# Mutating a minibinder against a VapC45 PIN-like protein

The starting design was an 83-residue helical minibinder. Its target was a VapC45 PIN-like domain-containing protein from Bacteroidota, and the sequence used may be one domain of that protein.

Target: MKIFTDENIPPHLAIGFNILQAPESKKTGIPIEVIHWPEYSTYSEKDEEWMPKVAALKSCMITQDYQIAKRKHEIEIFRKCGLGIFFIKGKNKKLQLTIWEMVEVLAKVWPELTNIAVNEKKPFGYEILYNGKIRKVTL

Starting design: MSREERIRRMDEIMDRFDETMDRLQEVIKKTKDPKEKAKLTRDKKTMEEAFGVRMVAAAGDPKVFEELVREIEEYLERREARQ

Predicted structure:
């Protein structure tokens, strides 16, 4: 299982979670890798380019980009390719999380996030809330 | 230190660290000697991994947070003093 972080998330976040996840994956026997998407592919991909690639890898994406959840074209691609996606939600409609706030929130939800990534049937969408909760989104 | 001040300070440190790693990457690209290039590449990777792991650990532990901030600021100051 691969969990990707999108290009706008600092690569060091993916590195840290990947290294800290490795012992847990060894204990469970379920391999989970955390990878910054541009390191695996490239920067500046459109949604219609990266979404099928991630889905073809039977993998998940962590992103702050809520536009995927609002645009009919992107929702259709999400459903068609069978994508798993986690949206980091901002503080409110106008304020995204800072980098450190993303680290804090992801650390809080990490066990549940990895459980969803491994066990949920695709397609799925989840919101990661500023208060450290995670909830399913119907797309 | 308040939660808001921790957020601002760590965000500033993360920005400075990223800038330092970008500058180191430019040095690596311009380095001709294969042995020196490999050493710089390994050193960059080691620092990025150490910061990444400790950054995530600091999210759950204020003591780790304070230690990380102090150590990274010292590292950045040393890098800046050599320029």
């Amino acid at each position: 299982m691969k969990i990707f972080t999108d290009e706008n998330i600092p690569p060091h976040l993916a590195i840290g979670f990947n290294i800290l996840q490795a012992p847990e994956s060894k204990k469970t026997g379920i391999p989970i890798e955390v990878i910054h998407w541009p390191e695996y592919s490239t920067y500046s991909e459109k949604d219609e380019e990266w979404m099928p690639k991630v889905a073809a890898l039977k993998s998940c994406m962590i992103t702050q980009d809520y536009q995927i959840a609002k645009r009919k074209h992107e929702i259709e691609i999400f459903r068609k390719c069978g994508l798993g996606i986690f949206f980091i939600k901002g503080k409110n409609k106008k304020l995204q999380l800072t980098i450190w706030e993303m680290v804090e929130v992801l650390a809080k939800v990490w066990p549940e996030l990895t459980n969803i990534a491994v066990n949920e049937k695709k397609p799925f969408g989840y919101e990661i809330l500023y208060n450290g909760k995670i909830r399913k989104v119907t797309l | 230190m308040s939660r808001e001040e921790r957020i601002r300070r760590m965000d500033e440190i993360m920005d400075r660290f990223d800038e330092t790693m970008d500058r180191l990457q430019e040095v690596i690209k311009k380095t001709k000697d294969p042995k020196e290039k490999a050493k710089l590449t390994r050193d960059k990777k080691t620092m990025e991994e150490a910061f990444g792991v400790r950054m995530v650990a600091a999210a759950g532990d204020p003591k780790v947070f304070e230690e990380l901030v102090r150590e990274i600021e010292e590292y950045l100051e040393r890098r800046e003093a050599r320029q």

All structures and effects described here came from computation, and none was measured in an experiment.

The binder's first helix ran across target T98 to E101. Binder I7, M10 and M14 packed against target W100, while binder D11 hydrogen-bonded to target T98 and the backbone of I99 and W100. Binder R3 formed a salt bridge with target E104 and a hydrogen bond with Y130, and binder F17 and D18 met target H12. The second helix covered the target's helical stretch from H12 to L20 and also reached W100, as did binder F65 from the third helix.

Each mutant was built on and compared with the reference, the best design up to that point. Mutations always refer to the binder.

## 1. F17L

F17L gave a predicted loss. In helix 1, phenylalanine had packed on target H12, whereas leucine only grazed it, and binder M55 also lost its contact with target W100. A broad aromatic ring probably covers the histidine better than a smaller, branched side chain.

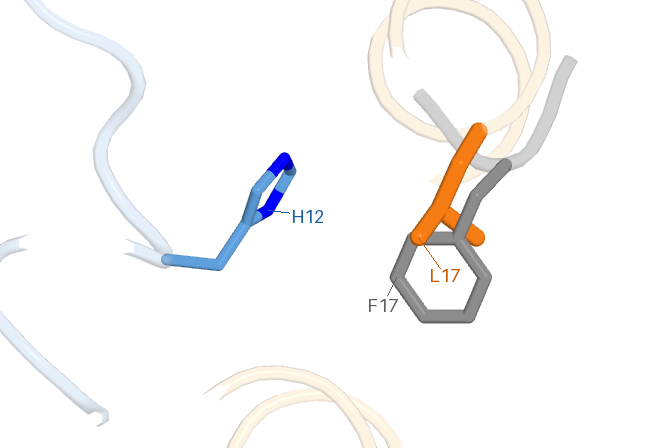
F17L beside target H12, with the old side chain in gray, the new one in orange and the target's residues in blue. Throughout, dashed lines are the polar contacts of just the one model drawn; the text follows the consensus of the predictions, so the two can differ.

## 2. V56E

Predicted binding was greatly reduced by V56E. The valine in helix 2 had rested on target G16, F17 and L20, and the mutant could not be placed with confidence. Burying a carboxylate on this nonpolar patch would plausibly cost hydration with nothing in return.

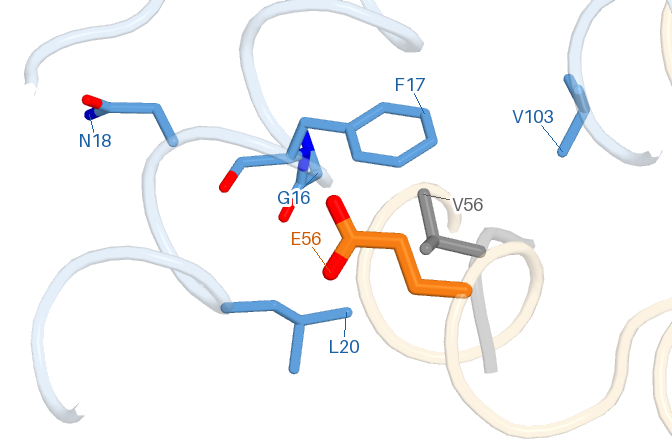
V56E laid onto the reference pose, near target G16, F17, N18, L20 and V103.

## 3. G52A

G52A caused a large predicted loss and left the binding pose uncertain. The glycine in helix 2 had only brushed target H12 and G16. The two helices may approach so closely here that even a methyl group is too much.

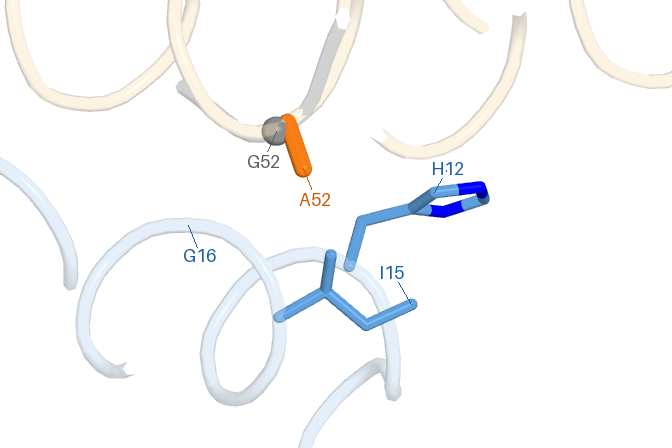
G52A with target H12, I15 and G16.

## 4. M10I

With M10I, predicted binding was reduced. The methionine in helix 1 had packed on target W100, and no reliable pose emerged for the mutant. Isoleucine is also hydrophobic, but it is shorter and branches near the backbone, so it may follow the indole surface less well.

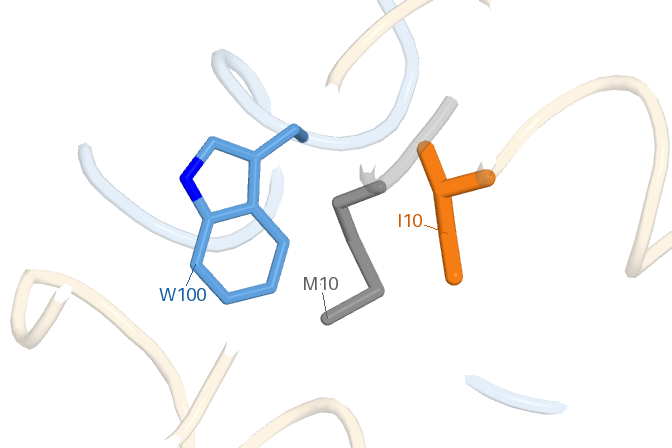
M10I beside target W100.

## 5. E49T+F65G

E49T+F65G produced a large predicted loss, with no dependable pose. Binder E49 had lain against target I15 and I19, and binder F65 against target W100. Both replacements removed packing surface, and glycine can also destabilize a helix, but their separate effects could not be told apart.

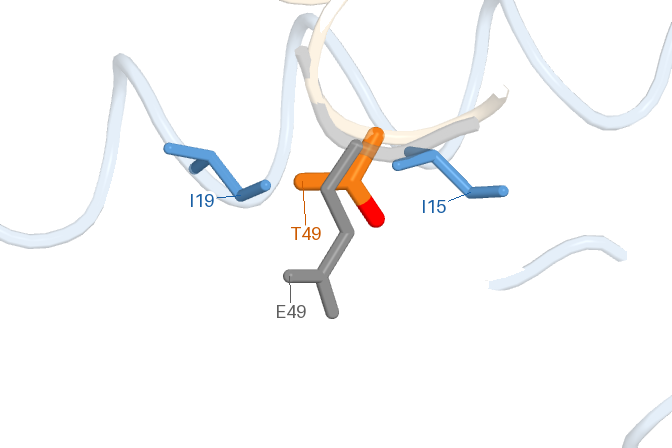
E49T with target I15 and I19.

## 6. E48I

The result for E48I was a predicted loss. This helix 2 glutamate had made only glancing contact with target H12 and I15, and the mutant's placement was uncertain. Such light contacts did not explain the result.

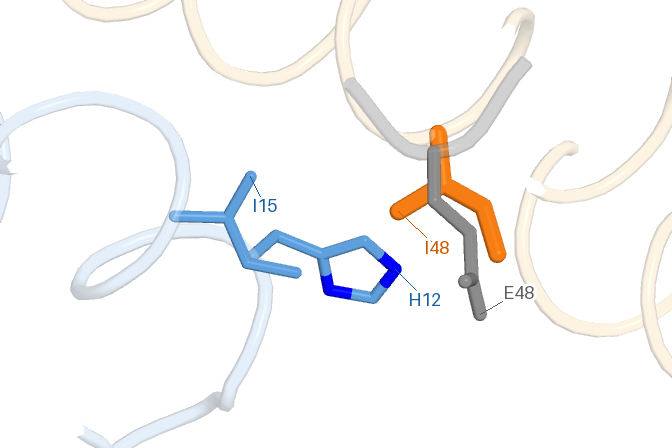
E48I with target H12 and I15.

## 7. K45R+M55L

K45R+M55L improved predicted binding and became the reference. Both positions lay in helix 2. Lysine 45 had no persistent contact, while arginine packed on target I15. Methionine 55 had touched target H12, L13, W100 and V103, of which leucine kept only W100.

Arginine's longer reach may have helped, or leucine may have seated the helix better despite touching less. Neither mutation was tested alone, so the gain belonged to the pair.

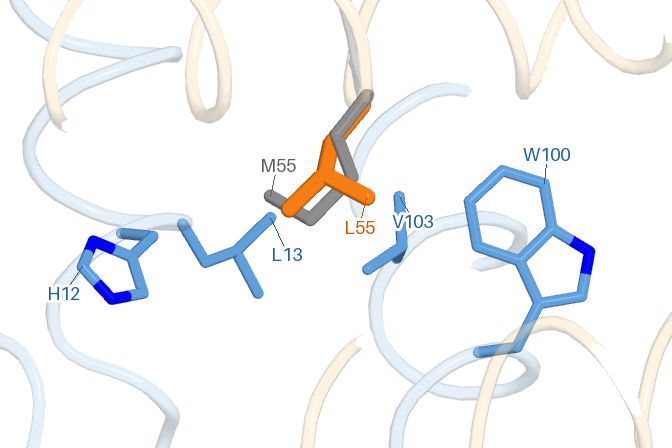
M55L among target H12, L13, W100 and V103.

## 8. G52H+A59L

Predicted binding fell sharply with G52H+A59L, and the pose became unreliable. Binder G52 had skimmed target H12 and G16, and binder A59, further along helix 2, had packed on target W100, V103 and E104. Both mutations added bulk. Given the earlier G52A result, the histidine alone might have been enough to cause the loss.

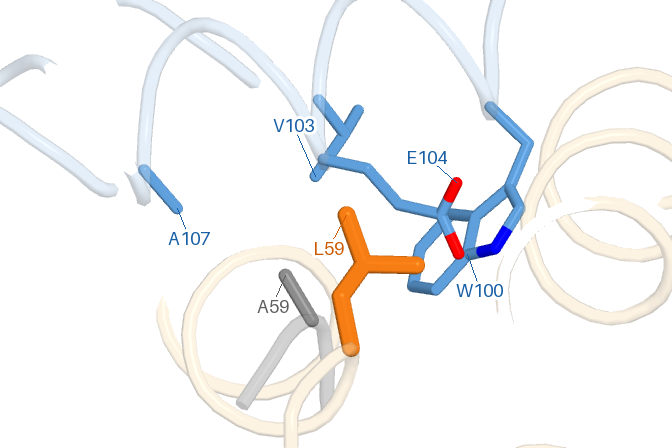
A59L laid onto the reference pose, near target W100, V103, E104 and A107.

## 9. A59Q

A59Q brought a large predicted loss, again without a trustworthy pose. This time position 59 changed alone. Alanine's methyl group had fitted against target W100, V103 and E104, and the space was probably too tight for a long, polar glutamine.

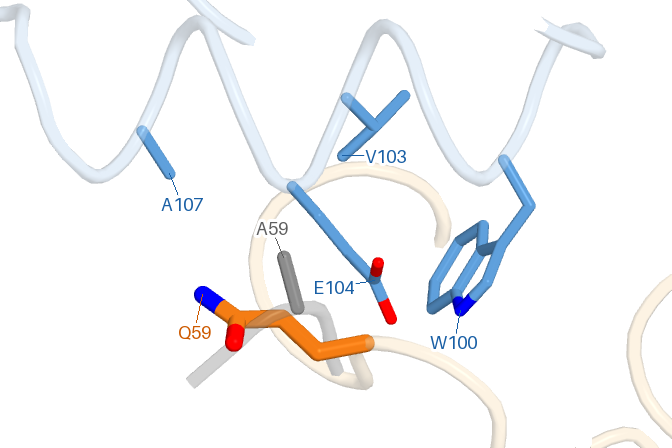
A59Q with target W100, V103, E104 and A107.

## 10. D11E

D11E reduced predicted binding. Glutamate kept the aspartate's hydrogen bonds to the backbone of target I99 and W100, still packed on target T98 and added packing on I99. However, it lost the hydrogen bond to T98.

Backbone NH groups at the start of a helix, as here in the target, are good partners for a carboxylate. Aspartate seemed to have the length needed to reach both them and the threonine.

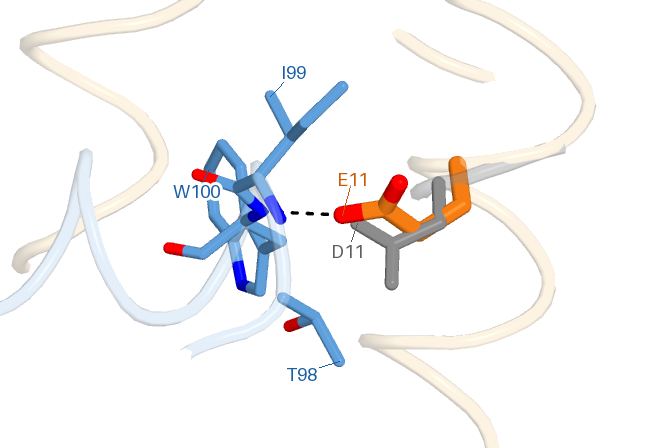
D11E with target T98, I99 and W100.

## 11. D11K+G52Y

For D11K+G52Y the predicted loss was large, and the complex could not be modelled confidently. Lysine put a positive charge where aspartate had accepted hydrogen bonds from target T98 to W100. Tyrosine put a large ring where glycine had sat by target H12 and G16. Either could have disrupted the fit.

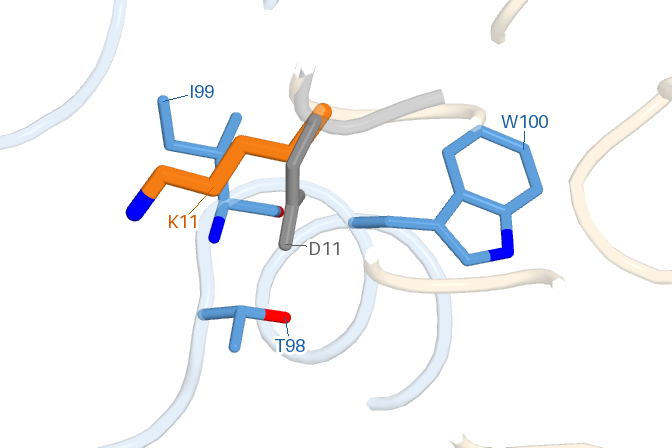
D11K laid onto the reference pose, near target T98, I99 and W100.

## 12. F65M

F65M greatly reduced predicted binding. The phenylalanine in helix 3 had packed on target W100, and the mutant had no well-defined pose. A flexible methionine probably could not stand in for the rigid, flat ring.

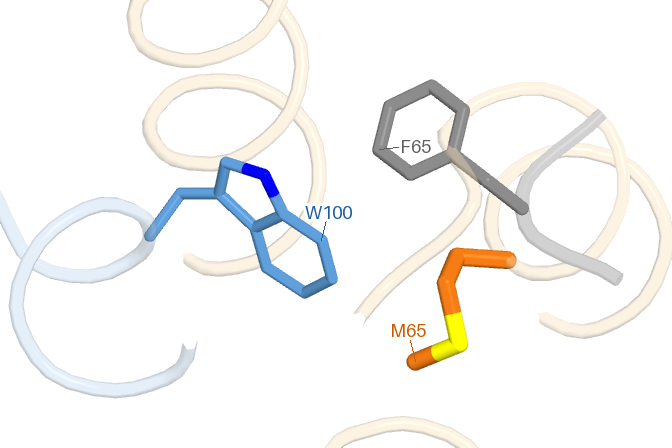
F65M laid onto the reference pose, beside target W100.

## 13. F65L

F65L led to a predicted loss. Leucine made no lasting contact with the target, and other contacts went too: binder E48 with target H12, binder A58 with target W100, and binder A59 with target E104. This suggested that the phenylalanine both touched W100 and helped hold helix 2 in place.

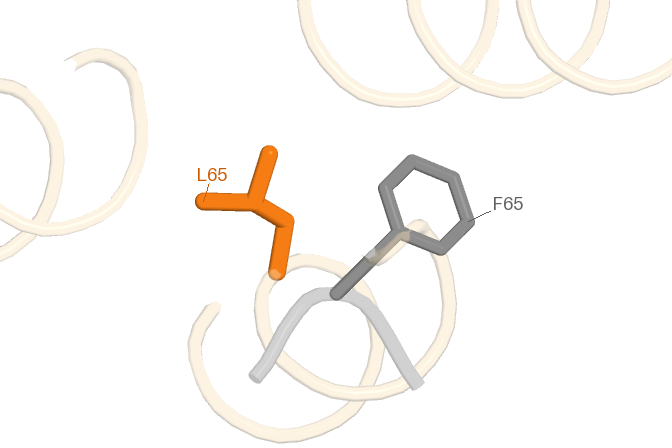
F65L with the old binder laid onto the new pose, where no target residue is close enough to be drawn.

## 14. K39E

A large predicted loss followed K39E. The lysine in helix 2 had no stable contact with the target, yet the mutant's pose was uncertain. The contacts offered no explanation, although reversing a charge could have affected the binder's own fold.

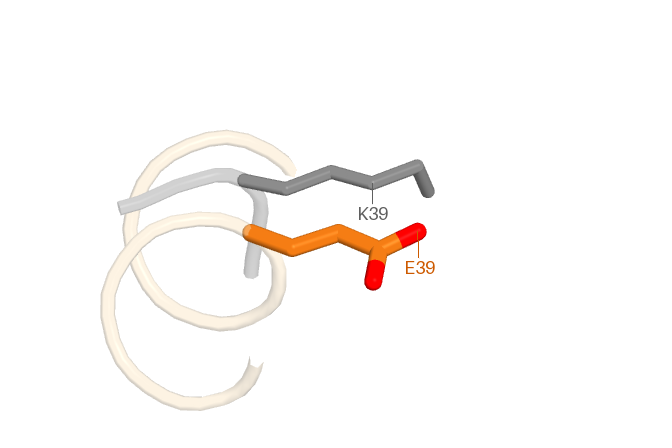
K39E, with no target residue close enough to be drawn.

## 15. D11F+A59N

D11F+A59N showed a large predicted loss and no convincing pose. Phenylalanine could not supply the aspartate's hydrogen bonds to target T98, I99 and W100, and asparagine enlarged the side chain facing target W100, V103 and E104. The result agreed with the single mutants at both positions, without revealing which change mattered more.

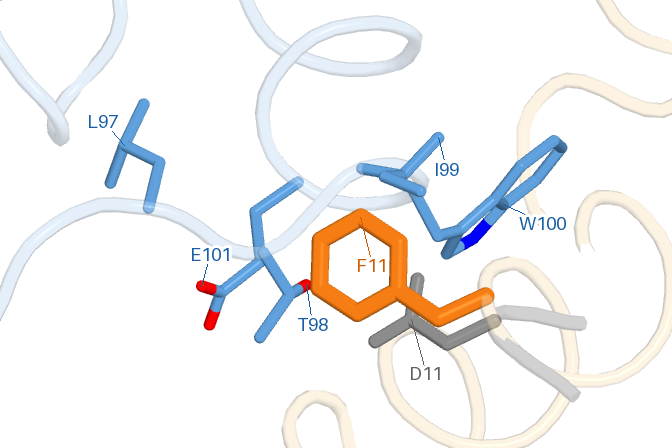
D11F laid onto the reference pose, near target L97, T98, I99, W100 and E101.

## 16. D15F

Predicted binding was improved by D15F, and this mutant became the reference. The aspartate in helix 1 had only just reached target I99, and phenylalanine made no consistent target contact, so new packing did not account for the gain. Removing a charge near I99, or replacing a residue poorly suited to helices, may have helped.

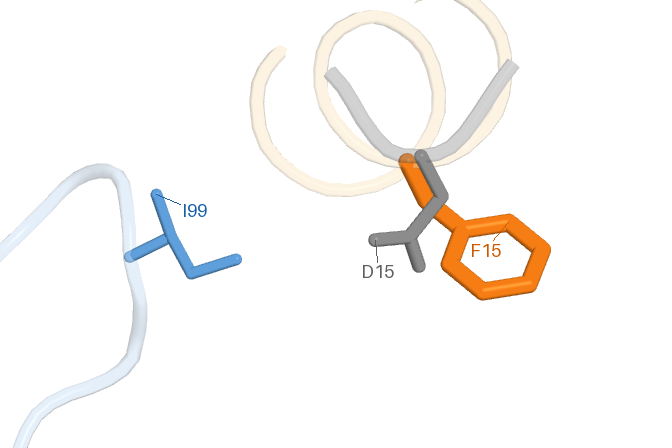
D15F near target I99.

## 17. V56I

V56I gave a predicted gain and was kept. In the reference, valine had packed on target F17 and L20. Isoleucine held those contacts and also reached target L13 and G16. Together with V56E, this suggested a hydrophobic hollow with room for an extra carbon but little tolerance for charge.

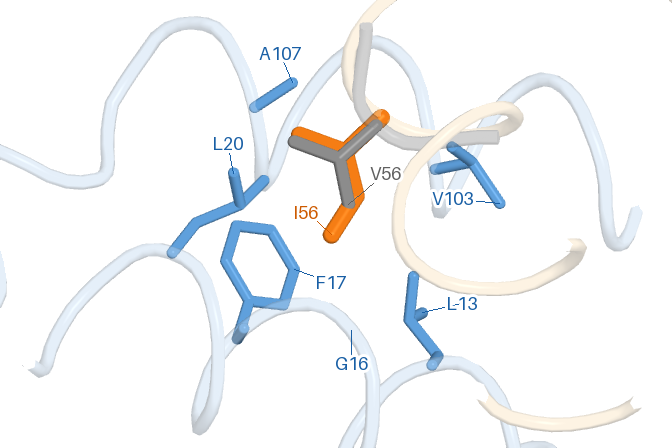
V56I among target L13, G16, F17, L20, V103 and A107.

## The final design and what the target favors

The best design carried D15F+K45R+M55L+V56I. It showed a large predicted gain over the start, and its interface was modelled with confidence.

Final design: MSREERIRRMDEIMFRFDETMDRLQEVIKKTKDPKEKAKLTRDKRTMEEAFGVRLIAAAGDPKVFEELVREIEEYLERREARQ

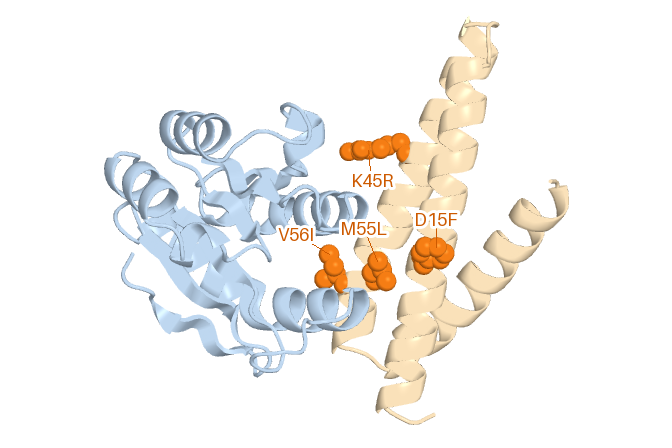
The final complex, with the target in pale blue, the binder in pale orange and the side chains that differ from the start as orange spheres.

The predictions favored enclosing target W100 with nonpolar side chains, here binder I7, M10, M14, L55, A59 and F65. Methionine was preferred to isoleucine at 10, and phenylalanine to methionine or leucine at 65. Beside this cluster, they favored a short carboxylate, binder D11, bonding to target T98 and the neighboring backbone. Binder R3 and D18 kept their polar contacts at the edges but were never varied.

On the target helix spanning H12 to L20, the predictions favored an aromatic ring at binder 17 against target H12, and isoleucine at binder 56 against target L13, G16, F17 and L20. R45 and L55 were favored as a pair, and F15 for reasons that remained unclear.

The changes to avoid, by these predictions, were enlarging binder G52 or A59, placing a negative charge at 56, lengthening D11 or removing its carboxylate, and giving up the rings at 17 and 65. The predicted losses at K39 and E48 also warned that a residue with little or no target contact was not necessarily free to change.